# Substitutions in a minibinder against prefoldin subunit 6

The target was prefoldin subunit 6 from Blastomyces.

Target sequence: MASQNKSLSDDINDELKAKLEEQQQLQQKALELEEFIESLEAQIPELKLLSSSARKSRGLRDIGETMTPEQEIRKYQAELQAINEKIVALQHATVLLSQGN

Starting binder sequence: SREKFRRKARRLIKRLAKKAASENDARIITNLGDALEEIIKDEKELKKIVKALEKVLKALEKGEFDPSPLKSLSSESYQIIALILLRILEARQ

In silico complex, binder last:
Amino acid sequence: MASQNKSLSDDINDELKAKLEEQQQLQQKALELEEFIESLEAQIPELKLLSSSARKSRGLRDIGETMTPEQEIRKYQAELQAINEKIVALQHATVLLSQGN
Amino acid sequence: SREKFRRKARRLIKRLAKKAASENDARIITNLGDALEEIIKDEKELKKIVKALEKVLKALEKGEFDPSPLKSLSSESYQIIALILLRILEARQ
Repeated sequence: MASQNKSLSDDINDELKAKLEEQQQLQQKALELEEFIESLEAQIPELKLLSSSARKSRGLRDIGETMTPEQEIRKYQAELQAINEKIVALQHATVLLSQGN
Repeated sequence: SREKFRRKARRLIKRLAKKAASENDARIITNLGDALEEIIKDEKELKKIVKALEKVLKALEKGEFDPSPLKSLSSESYQIIALILLRILEARQ
């Protein structure tokens, strides 16, 4: 039992480390994506005030030229939601793996 | 009898294996269940395992993840079941 228990404990700790690392990476990615979305949202009023020609000459609408800025924001919001769901799952795994130590 | 509770534990582990995302994960869960049976020392621990698994499965069927029933188990039993449940959590992503 002692040798089997040590092997199981090593497996638990390996999984915990992997889950914590993935969680940290996803949390950083979510922060960066949130900031990017806020940047896009800030550009919407400016883009609406400019003619198509004025927007092209300033480069302001390169993001979303083939897709509206609102459509592009919705795409990134869906990506953020998927990341947040993965983070919740990792939090559950971390709690599970931590209770046996 | 001890055999009655061993059969219940096997059925509960099979139910967990059916929730796996892949046949490989189902095989891992089954192997962990076999390891769990090998470490059970007495009928008292076996009863605790059966009751805890029933509660965890009941919560899972409601979409809830609640490992609190496992706290009463031996460290070895908890660790094996934790590895089983990790595969179930990954399947639900």

All structures and effects described here were predicted by computation, and none was checked in the laboratory.

## Design 1: L85→N and L86→F

The first design replaced adjacent leucines in helix 5 of the binder. Neither had assignable contacts, because the starting sequence could not be placed reliably on the target. The pair was predicted to be damaging. Placement remained uncertain, and the effect of the polar asparagine could not be separated from that of the bulky phenylalanine. The starting sequence stayed the current lead.

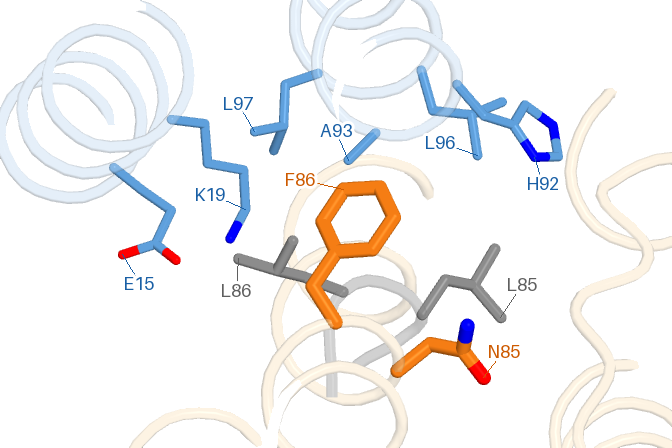
L85→N and L86→F, with old side chains in gray, new ones in orange, and target residues including E15, K19, L96 and L97 in blue. The close-ups each come from a single predicted structure, whose polar contacts are dashed; the discussion ignores those that don't recur across predictions.

## Design 2: L85→W and L89→V

Binder L85 became a large tryptophan, while L89, a helical turn away, became a smaller valine. Neither leucine had a known partner on the target. This combination was predicted to be damaging and was dropped. No dependable complex emerged to explain why.

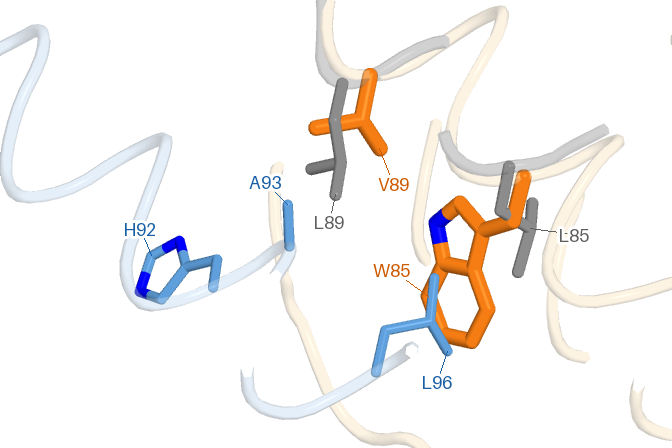
L85→W and L89→V with target H92, A93 and L96.

## Design 3: L89→V

Binder L89, its contacts still undefined, was next changed alone. Valine was predicted to be damaging, so the current lead stood. Valine branches at its β-carbon and favors helices less than leucine does, but without a settled binding arrangement the cause remained unclear.

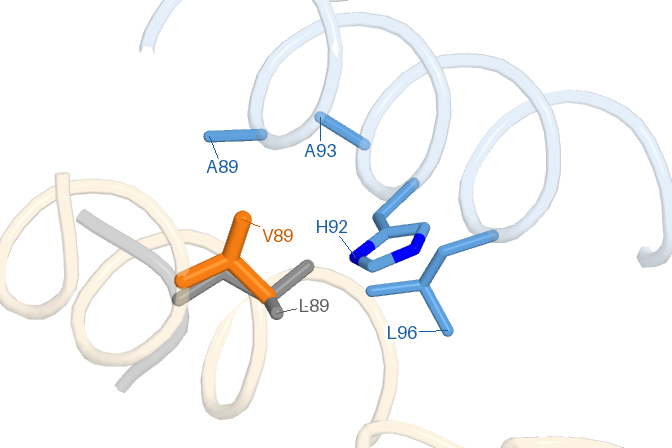
L89→V beside target A89, H92, A93 and L96.

## Design 4: L83→I

Isoleucine replaced binder L83, another helix 5 residue with no established contacts, preserving its size while moving the branch toward the backbone. The substitution was predicted to be damaging and was discarded. Again there was no reliable interface to interpret.

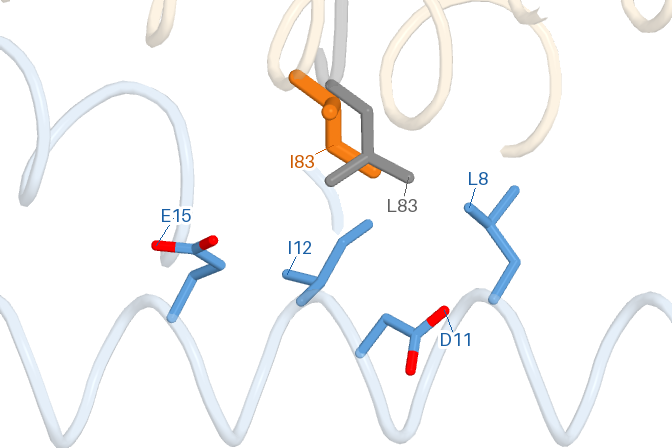
L83→I among target L8, D11, I12 and E15.

## Design 5: E90→D

Near the end of helix 5, binder E90 had no identifiable partner. Aspartate kept its negative charge on a shorter side chain and was predicted to be tolerated, with essentially no change. The binder's position was still unresolved, and the current lead kept glutamate.

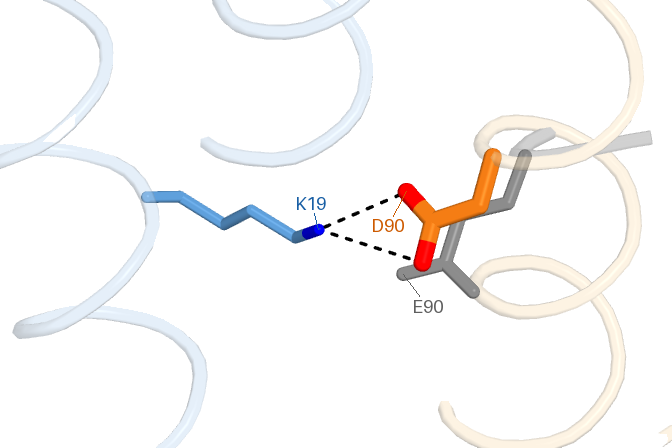
E90→D with target K19.

## Design 6: Q79→K and I88→V

This design added a positive charge at binder position 79 and trimmed the side chain at 88, both helix 5 sites with undefined contacts. Together the substitutions were predicted to be strongly advantageous, and the design became the current lead.

The binder now adopted a credible position. Its K79 hydrogen-bonded to target N5 and S9 and lay against L8, S9 and I12, whereas binder V88 made no consistent contact. Lysine plausibly suited this mixed surface, offering a hydrocarbon stem to the nonpolar residues and an amino group to the polar ones. The contacts pointed to K79, although the paired change left the credit unresolved.

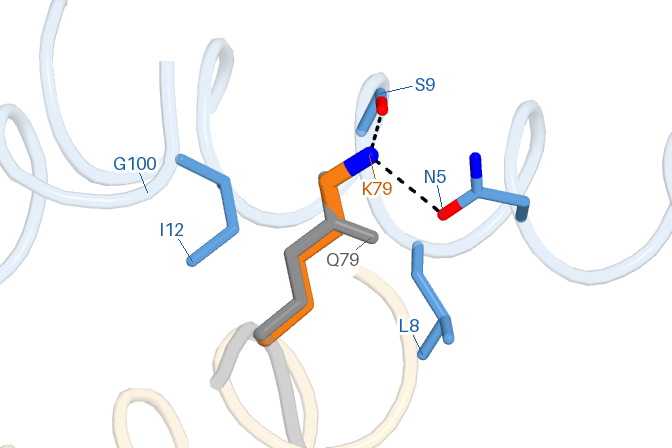
Q79→K with target N5, L8, S9, I12 and G100.

## Design 7: I80→V and L83→V

In the current lead, I80 rested against target L8, and L83 against target D11 and I12. Shortening both to valine was predicted to be severely damaging, and the pair was rejected. The binder no longer had a dependable placement. The smaller side chains may have failed to reach the target helix, though either substitution could have been responsible.

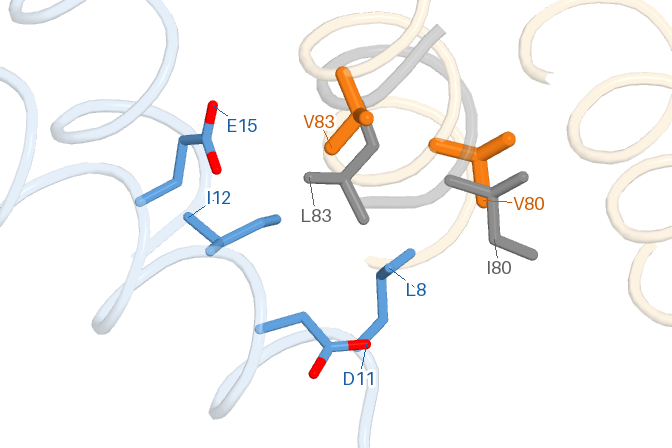
I80→V and L83→V with target L8, D11, I12 and E15.

## Design 8: E90→R

Arginine reversed the charge of binder E90, which had formed a salt bridge with target K19. The prediction was strongly damaging, and glutamate stayed. The complex lost its defined arrangement, probably because an attraction to K19 had become a repulsion.

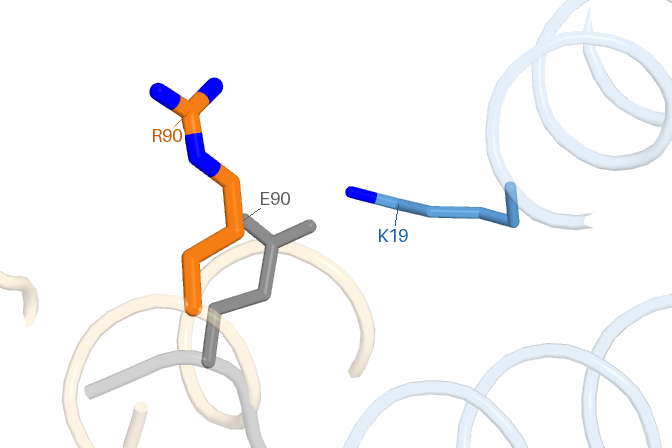
E90→R beside target K19.

## Design 9: K79→V

Valine replaced binder K79, which had hydrogen-bonded to target N5 and S9 and lain along L8 and I12. This was predicted to be highly damaging and was not retained. No reliable placement survived. A short nonpolar side chain could supply neither lysine's reach nor its hydrogen bonds, supporting the inference that K79 anchored the interface.

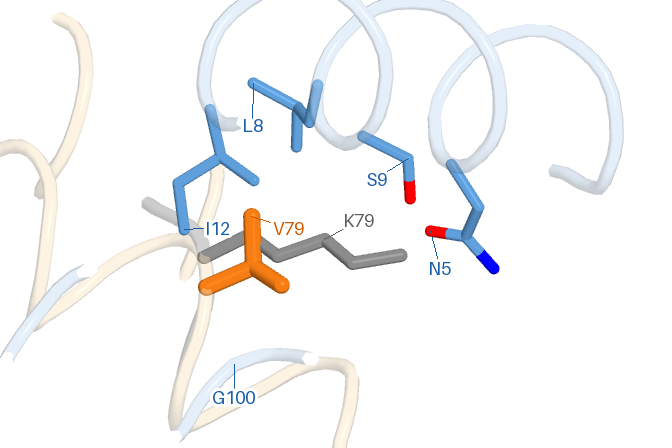
K79→V with target N5, L8, S9 and I12.

## Design 10: S75→K

Binder S75, early in helix 5, only grazed target N5. Lysine here was predicted to be damaging, leaving the current lead unchanged. The new side chain brushed the target's terminal N101 instead. Such marginal contacts did not explain the loss.

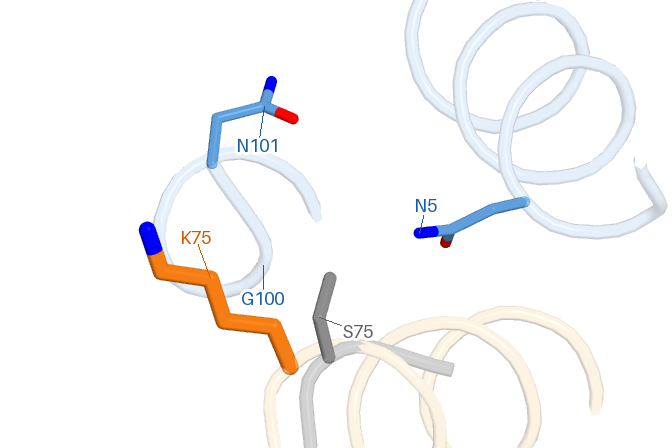
S75→K near target N5, G100 and N101.

## Design 11: E76→K

The neighboring binder residue, E76, leaned against target N5. Reversing its charge with lysine was predicted to be damaging, and the substitution was set aside. K76 still met N5, so lost contact was not an evident cause. A less favorable charge balance near the start of the helix was one possibility.

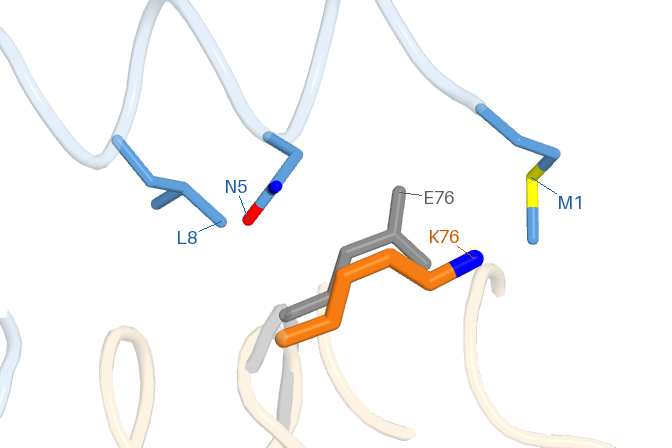
E76→K with target M1, N5 and L8.

## Design 12: L83→T

Binder L83, seated against target D11 and I12, became the smaller, more polar threonine. The effect was predicted to be severely damaging, so leucine was kept. Once more the binder could not be positioned with confidence. Isoleucine, valine and threonine are all β-branched, and each had appeared here in a poorer design, suggesting a need for leucine's shape or helix preference. Valine, however, had been tried only in a pair.

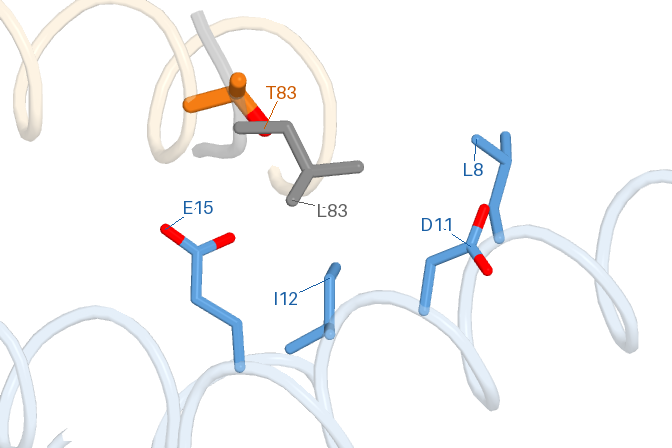
L83→T among target L8, D11, I12 and E15.

## Design 13: L86→A

Binder L86 touched target E15, K19 and L97, and alanine reduced it to a methyl group. The substitution was predicted to be advantageous and joined the current lead.

A86 retained only the contact with L97, but others appeared elsewhere. Binder F65, in a loop, met target H92, binder L83 reached target E15, and binder L85 met target L96. Removing bulk probably let helix 5 settle more closely against the target's helices, so that a local sacrifice improved the wider fit.

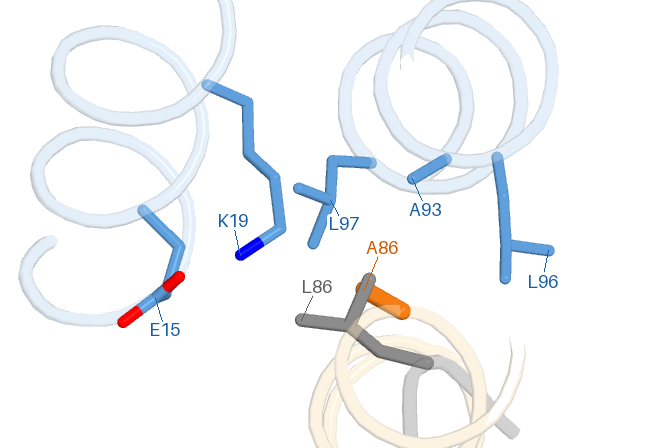
L86→A with target E15, K19, A93, L96 and L97.

## Design 14: E90→K

Binder E90 now lay against target K19 and L90, forming a salt bridge with K19 while sitting near the like-charged target E22. Its replacement by lysine was predicted to be damaging and was not carried forward.

K90 found no lasting partner. Binder R87 also lost contact with target E15, and binder Q93 with target E85 and A89. As with arginine, a positive charge seemed to disfavor the approach to K19, outweighing any relief near E22.

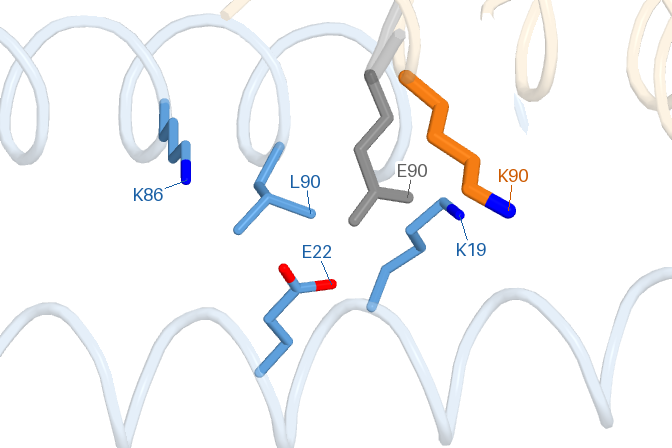
E90→K with target K19, E22, K86 and L90.

## Design 15: L89→V

Valine was tried again at binder position 89, where leucine now contacted target H92. In this setting it was predicted to be advantageous, and the design became the current lead.

V89 touched target H92, A93 and L96, while binder F65 gained target V95 and binder A86 gained target A93. The compact side chain apparently allowed a snugger fit along the target's C-terminal helix. The same substitution had been predicted to be damaging in design 3, so its value depended on the substitutions acquired since.

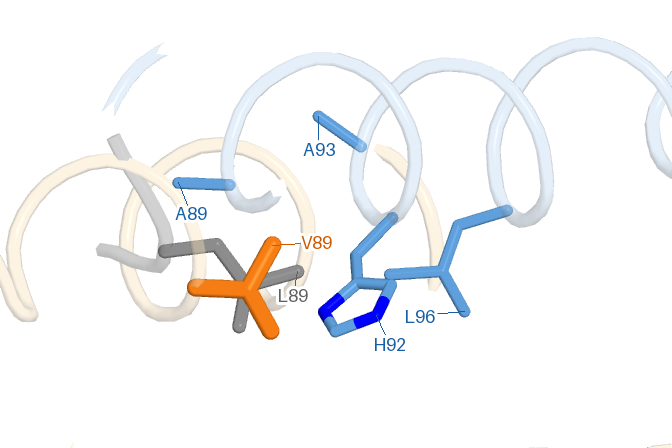
L89→V with target A89, H92, A93 and L96.

## Design 16: I80→L

Binder I80, which rested on target L8, was exchanged for its isomer leucine. This was predicted to be tolerated, with no clear gain, and the current lead kept isoleucine.

L80 maintained the L8 contact. Binder I39 additionally met target Q4, binder Y78 met target L96, and binder K79 hydrogen-bonded to the backbone of target N5. Either isomer seemed able to cover L8, and the extra contacts did not amount to a better design.

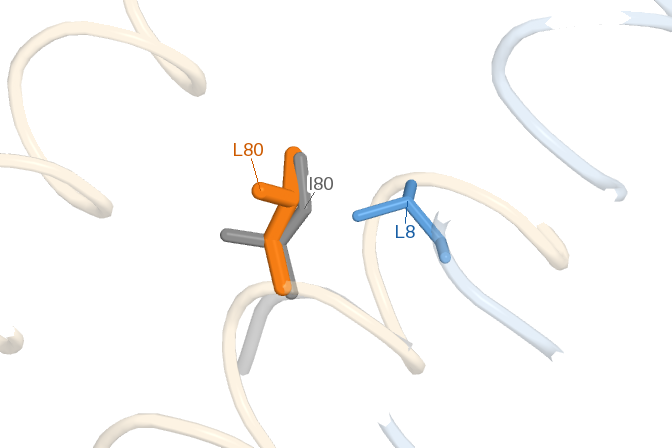
I80→L beside target L8.

## Design 17: E76→W

A large aromatic side chain replaced binder E76, which still touched target N5. Tryptophan was predicted to be damaging and was rejected. It reached target M1 as well as N5, but binder A82 lost contact with target L96. The ring may have shifted the helix, or, as with lysine earlier, losing the negative charge may have mattered.

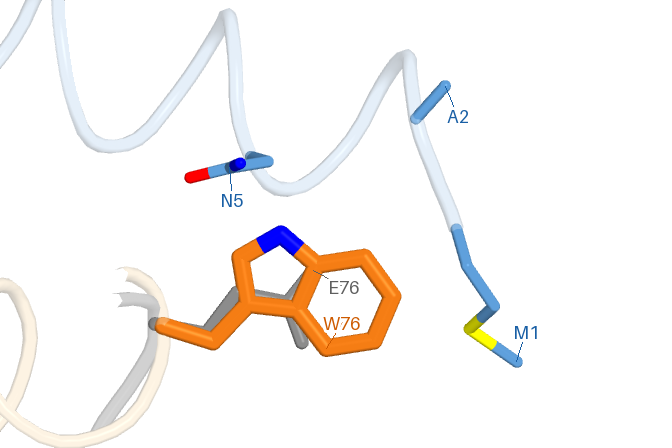
E76→W with target M1, A2 and N5.

## Design 18: L36→I and E76→K

This design changed binder L36, a helix 2 residue with no persistent target contact, along with binder E76, the partner of target N5. The pair was predicted to be tolerated, about level with the current lead, and was not adopted.

I36 likewise made no steady contact, and K76 only skimmed target N5 and L8. Lysine alone had been predicted to be damaging in design 11, so any preference for glutamate depended on context. Either L36→I or the intervening substitutions could have made the difference.

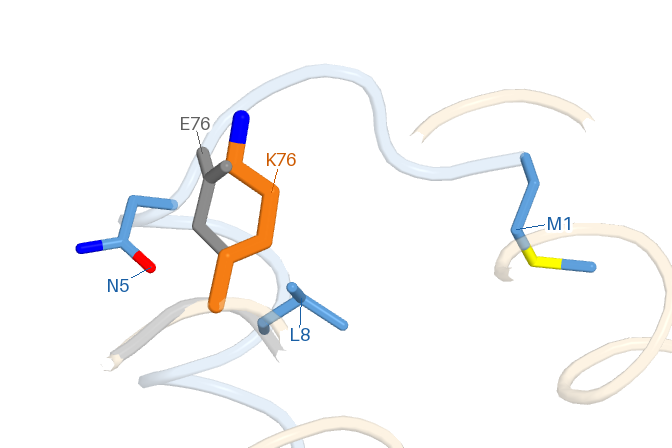
E76→K near target M1, N5 and L8.

## The final design: Q79→K, L86→A, I88→V and L89→V

Design 15 was the best overall. Its accumulated substitutions were predicted to be strongly advantageous relative to the start, and its interface was modelled with confidence.

Final binder sequence: SREKFRRKARRLIKRLAKKAASENDARIITNLGDALEEIIKDEKELKKIVKALEKVLKALEKGEFDPSPLKSLSSESYKIIALILARVVEARQ

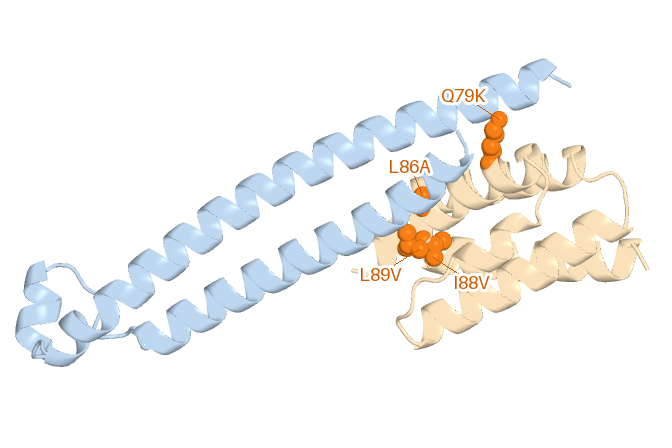
The whole final complex, with the target in pale blue, the binder in pale orange, and side chains that differ from the start as orange spheres.

## What this target wants from a binder

The predictions favored a binder helix lying against both the N-terminal and C-terminal helical regions of the target, with a polar anchor toward each end. At binder position 79 they favored lysine, hydrogen-bonded to target N5 and S9. At position 90 they favored an acidic side chain, with the final glutamate forming salt bridges to target K19 and K86.

Between these anchors, the preferred nonpolar residues differed in size. Isoleucine or leucine at binder position 80 covered target L8, and leucine at 83 spanned target D11, I12 and E15. Smaller side chains suited the C-terminal region: alanine at 86 against target A93 and L97, and, with the other substitutions in place, valine at 89 against target H92, A93 and L96.

Other modelled contacts were never probed by substitution. Binder F65 covered target H92, V95 and L96, binder Y78 hydrogen-bonded to target Q99 and the L96 backbone, and binder R87 formed a salt bridge with target E15.

On the binder, the predictions argued against positive charge at 90, β-branching at 83, a short nonpolar residue at 79 and bulk at 86. They also disfavored lysine at 75 and tryptophan at 76, while lysine at 76 was at best tolerated.